The starting design is an 80-residue minibinder directed at the protein with UniProt accession P40896.

Target sequence: MLMPKSVALLRIRYTLEAALARGFTTVRDCGGAEGFLKAEIRQGSLNGPRLITCGHAISQTGGHGDLRSGALPASAFDSCSCHFGQVGVVADGVPECYKAAREEFRRGADFIKIMGGGGVASPTDKISNKQFCDDEIKALVDVANSYHTYVTAHAYTAEAIQNCIKLGVKGIEHGNLLDERTAELMAELGCYLTPTLVTYKVMGSDQFSAFLGPENSRKNTEVLYKGIDAMKIAQKKKVKICFGSDLLGPLYGYQTQEFRIRGKVQTTQEILLSATVTPAEMNGLGDKLGQIKPGFIADLLMMKSNPLDDITILDEPESNILFVMKEGRIY

Starting design: GSKVRITIYILPGSPEELAEKLKEALKELAKELGAKLEVEIRVENGIIKLEVKIDSPEAEKLAEEILMLLFELIYELMEE

Binder helix 2 lies across a largely hydrophobic patch, presenting L67, M68, F71, I74, Y75 and M78 to a surface that includes target A298, L300, M302, F323, M325 and I330. From the binder's sheet, Y9 meets target N306, while L11 and I47 rest against target L308. All structures and outcomes here come from computation, and none from measurement. Mutations always refer to the binder and are made on the current lead.

## Step 1: Y9L/L11P/F71W

These mutations replace Y9 and L11, which touch target N306 and L308, and F71, which sits among target L300, L301, M302, F323, M325 and I330. The variant scores below the start and is discarded. It cannot be placed reliably on the target. Proline may disrupt strand 1, or tryptophan may crowd the patch, but the effects cannot be separated.

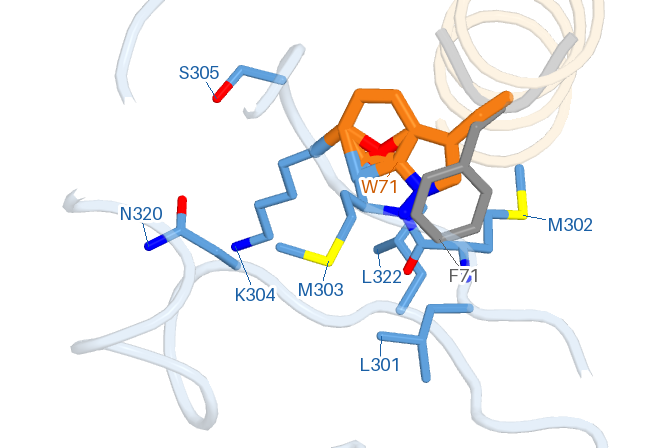
F71W, with the old binder laid onto the new pose, showing the old side chain in gray, the new in orange, and target L301, M302, M303, K304, S305, N320 and L322 in blue. The close-ups each come from a single predicted structure, whose polar contacts are dashed; the discussion ignores those that don't recur across predictions.

## Step 2: L11F/S14V/P15S/E16P

Binder L11 contacts target L308, S14 grazes target I292 and K293, and P15 and E16 have no consistent partner. The combination is predicted to boost binding and becomes the current lead. F11 reaches target Q269, L272 and L273 as well as L308, and V14 settles against target I292, while S15 and P16 remain unengaged. Greater hydrophobic burial is a plausible cause, although moving the proline may also reshape the loop.

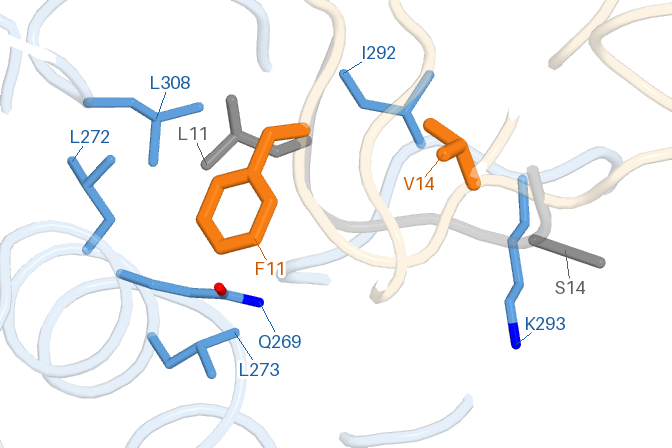
L11F and S14V with target Q269, L272, L273, I292, K293 and L308.

## Step 3: I10V

I10, in binder strand 1, leans on target I292. Shortening it probably ranks lower, so isoleucine stays. Valine still meets I292, and binder E79 gains a hydrogen bond to the backbone of target A298. However, binder P12, N45 and F71 lose interactions with target L273, Q269 and L301, respectively, suggesting that the smaller side chain shifts the fit.

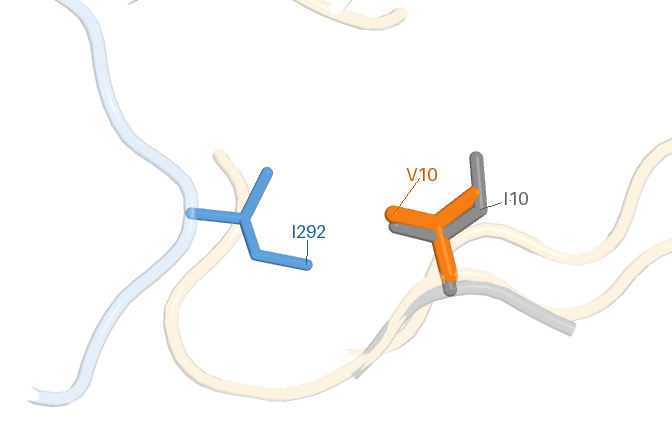
I10V beside target I292.

## Step 4: K61R

K61 lies in binder helix 2 without lasting target contact. The mutation is predicted to be neutral and is not kept. Arginine preserves the charge and likewise finds no partner. Some interactions lapse elsewhere, including that of binder I10 with target I292, at no evident cost.

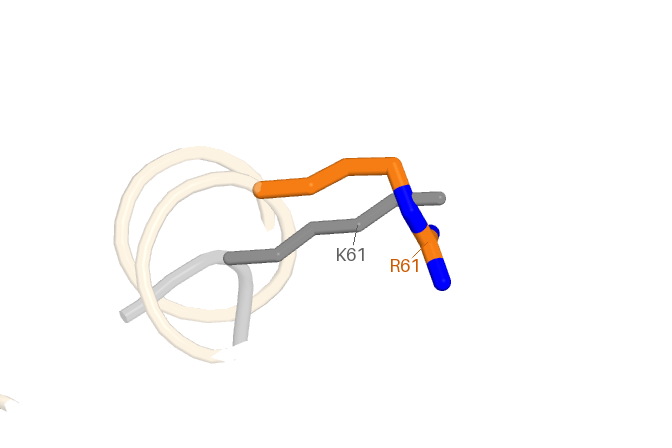
K61R, with no target residue near enough to draw.

## Step 5: F11L/P12T

Binder F11 touches target Q269, L272, L273 and L308. The adjoining loop residue P12 meets target L273 and V277 and forms a backbone hydrogen bond with target I292. Changing both is predicted to diminish binding, and the current lead stands. No dependable bound arrangement emerges. Loss of aromatic surface, a looser loop, or both could be responsible.

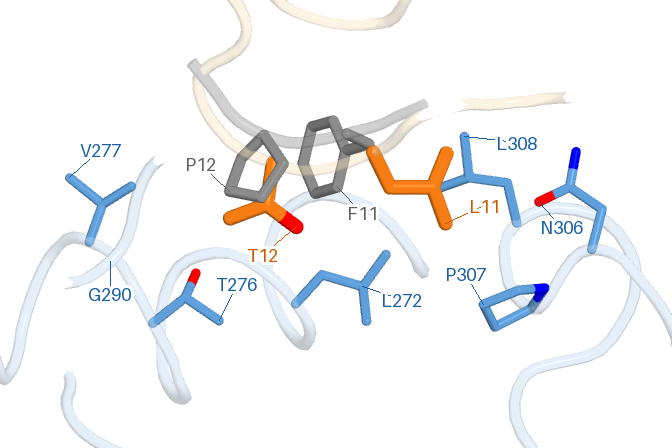
F11L/P12T with target L272, T276, V277, G290, N306, P307 and L308.

## Step 6: L69E

L69, in binder helix 2, makes no persistent contact with the target. The variant scores far above the current lead and replaces it. Glutamate also stays off the interface, but binder strand 1 engages differently: I8 meets target M302, and Y9 gains a backbone hydrogen bond with target M303 and a contact with K304. Meanwhile, F11 leaves target L308, and P12 leaves target L273 and V277. A charge at position 69 may favor this seating indirectly, though no direct contact explains the gain.

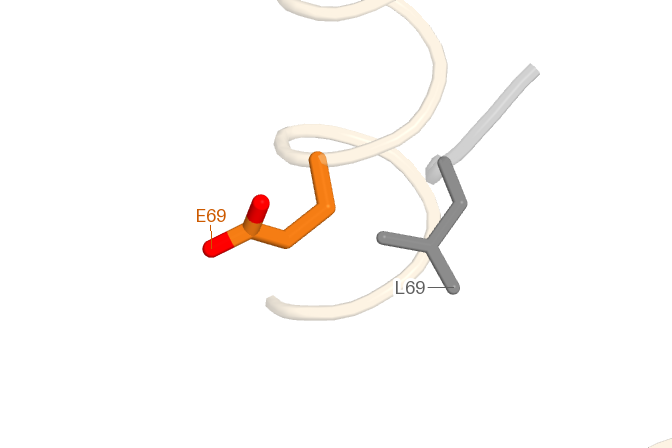
L69E, with no target residue within drawing range.

## Step 7: L33F

L33 belongs to binder helix 1 and has no regular target partner. The variant ranks about level with the current lead and is set aside. Phenylalanine does not engage the target either, which probably explains why its bulk adds nothing.

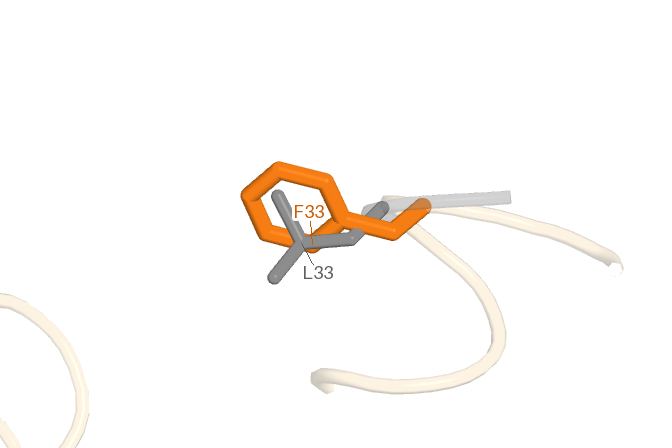
L33F, with no target residue close enough to show.

## Step 8: K49R/K53R

Neither of these lysines in binder strand 3 holds a target contact. Predicted binding is essentially unchanged, and both lysines are retained. The arginines stay clear of the target, as seems reasonable for conservative exchanges outside the site. A new contact between binder I47 and target N306 brings no apparent benefit.

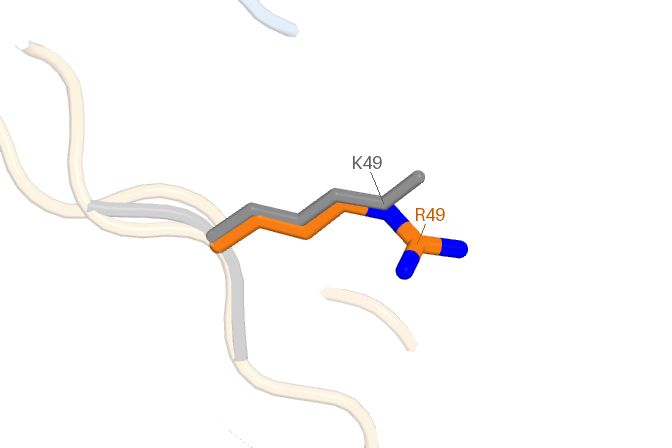
K49R, without any target residue near enough to include.

## Step 9: K21R/E40R/K61R

K21 in binder helix 1 brushes target P294, whereas E40 in strand 2 and K61 in helix 2 lack stable partners. The variant scores about the same as the current lead and is not adopted. R21 still only skims P294, the other arginines remain free, and binder I47 again meets target N306. The mutations seem too peripheral to matter here.

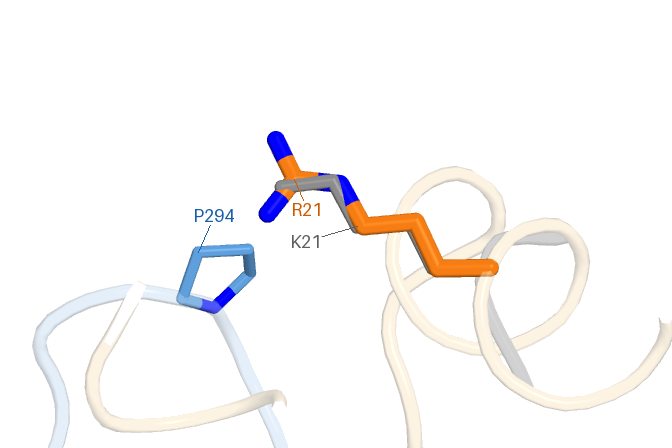
K21R near target P294.

## Step 10: S2D/A63M

S2, near the binder's N terminus, and A63, in helix 2, are both outside the interface. The pair is predicted to be neutral, leaving the current lead in place. Neither new side chain engages the target, the likely reason for the flat result, although binder E72 picks up target I330.

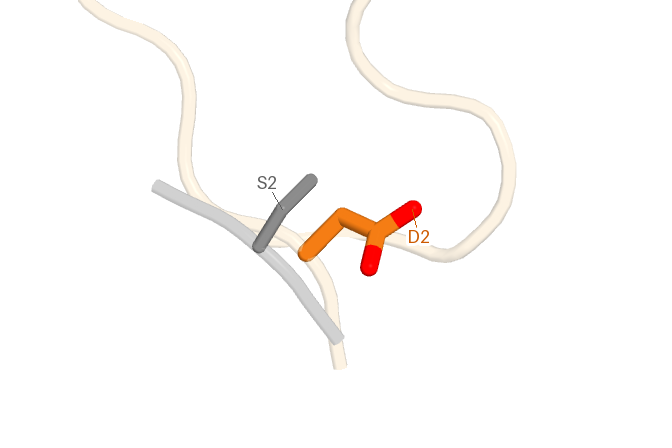
S2D, with no target residue close enough to appear.

## Step 11: R5E/K36E

Binder R5 in strand 1 and K36 in a loop make no sustained target contact. Reversing both charges leaves the ranking much as it was, and neither mutation is kept. The glutamates find no partner, while binder I47 touches target N306. Charge at these positions appears to matter little.

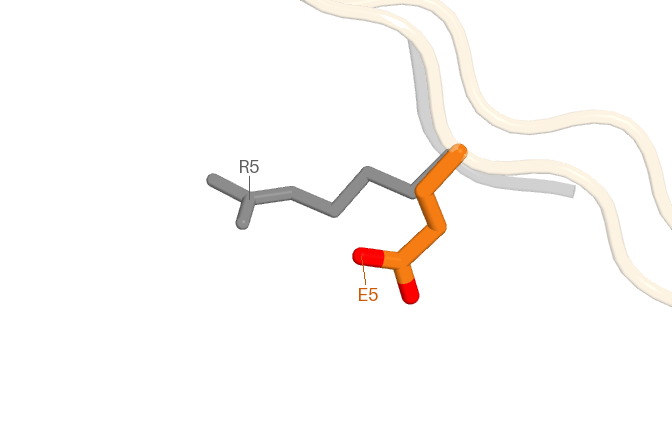
R5E, with no target residue in drawing range.

## Step 12: K21R/A63M/M68K

Binder K21 lightly touches target P294, A63 is unengaged, and M68 in helix 2 lies against target F323 and I330. The variant ranks slightly higher and becomes the current lead. R21 now rests on P294, M63 remains free, and K68 keeps methionine's partners, presumably through its aliphatic stem. K21R and A63M appeared earlier in neutral variants, so M68K or the combination may account for the small gain.

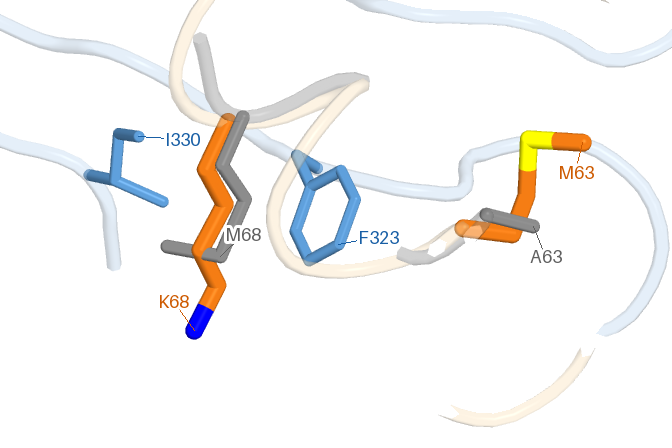
M68K and A63M with target F323 and I330.

## Step 13: F11L/I74F/Y75F

Binder F11 now contacts target L272, T276 and L301, with a backbone hydrogen bond to L301. In helix 2, I74 meets target L300, and Y75 meets target A298, M325 and G328. The mutations are predicted to be strongly deleterious and are rejected. The binder's placement becomes uncertain. F11L is shared with step 5, which casts suspicion on it, but the starting design docked with leucine there. Crowding at position 74 or loss of the tyrosine hydroxyl may also contribute.

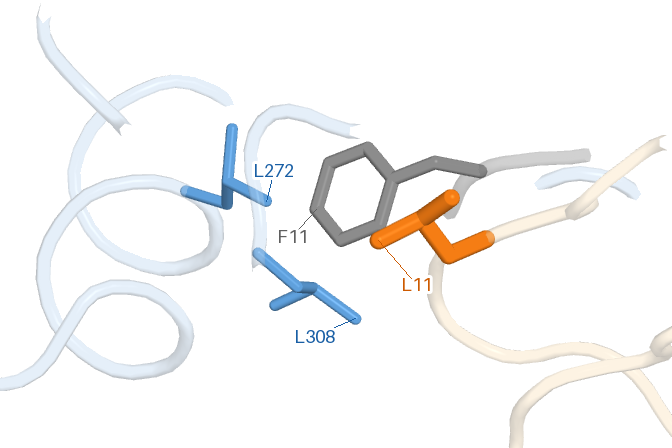
F11L with target L272 and L308, the old binder laid onto the new pose.

## Step 14: F71V

Binder F71 spans target L300, L301, M302, F323, M325 and I330. With valine, the design scores far below the current lead, which is retained. V71 keeps target L300, M302 and M325 but loses L301, F323 and I330, and the contacts of binder strand 1 rearrange. A short, branched side chain probably cannot fill the space the ring occupied, and it is also less suited to a helix.

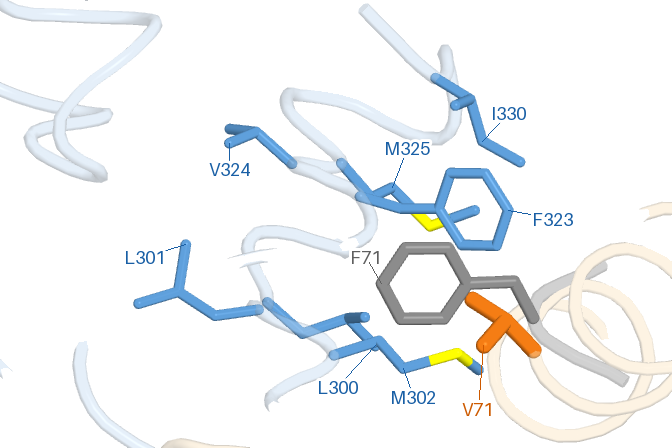
F71V with target L300, L301, M302, F323, V324, M325 and I330.

## Final design and target preferences

The best design is that of step 12, carrying L11F/S14V/P15S/E16P/K21R/A63M/M68K/L69E. It ranks far higher than the start, and its interface is predicted with confidence.

Final design: GSKVRITIYIFPGVSPELAERLKEALKELAKELGAKLEVEIRVENGIIKLEVKIDSPEAEKLMEEILKELFELIYELMEE

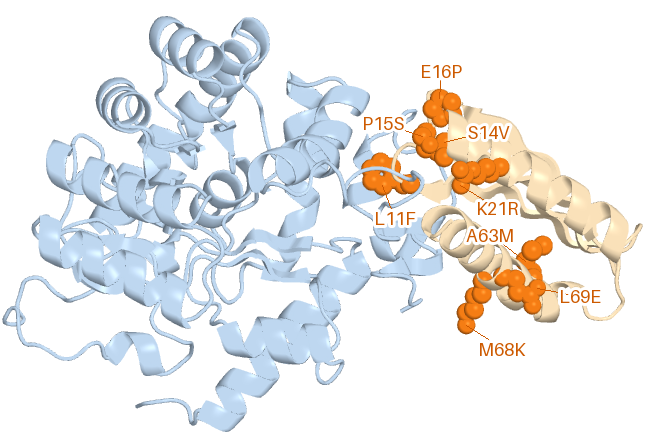
The final complex, with the target pale blue, the binder pale orange, and side chains that differ from the start as orange spheres.

The predictions favor a hydrophobic helix face over target L300, M302, F323 and M325, centered on phenylalanine at binder position 71 and flanked by L67, I74, Y75 and M78. Position 68 accepts the long side chain of either methionine or lysine.

They also favor a strand and loop that bond to the target's backbone: binder Y9 to target M303, F11 to target L301, and G13 and S15 to target I292. The preferred designs combine aromatic F11 with P12 and nonpolar V14, and isoleucine probably suits position 10 better than valine. Outside the interface, glutamate is strongly preferred to leucine at position 69, whereas most other peripheral mutations change little.

The predictions argue against shrinking F71 and, less directly because other mutations came with them, against proline or leucine at position 11 and threonine at position 12.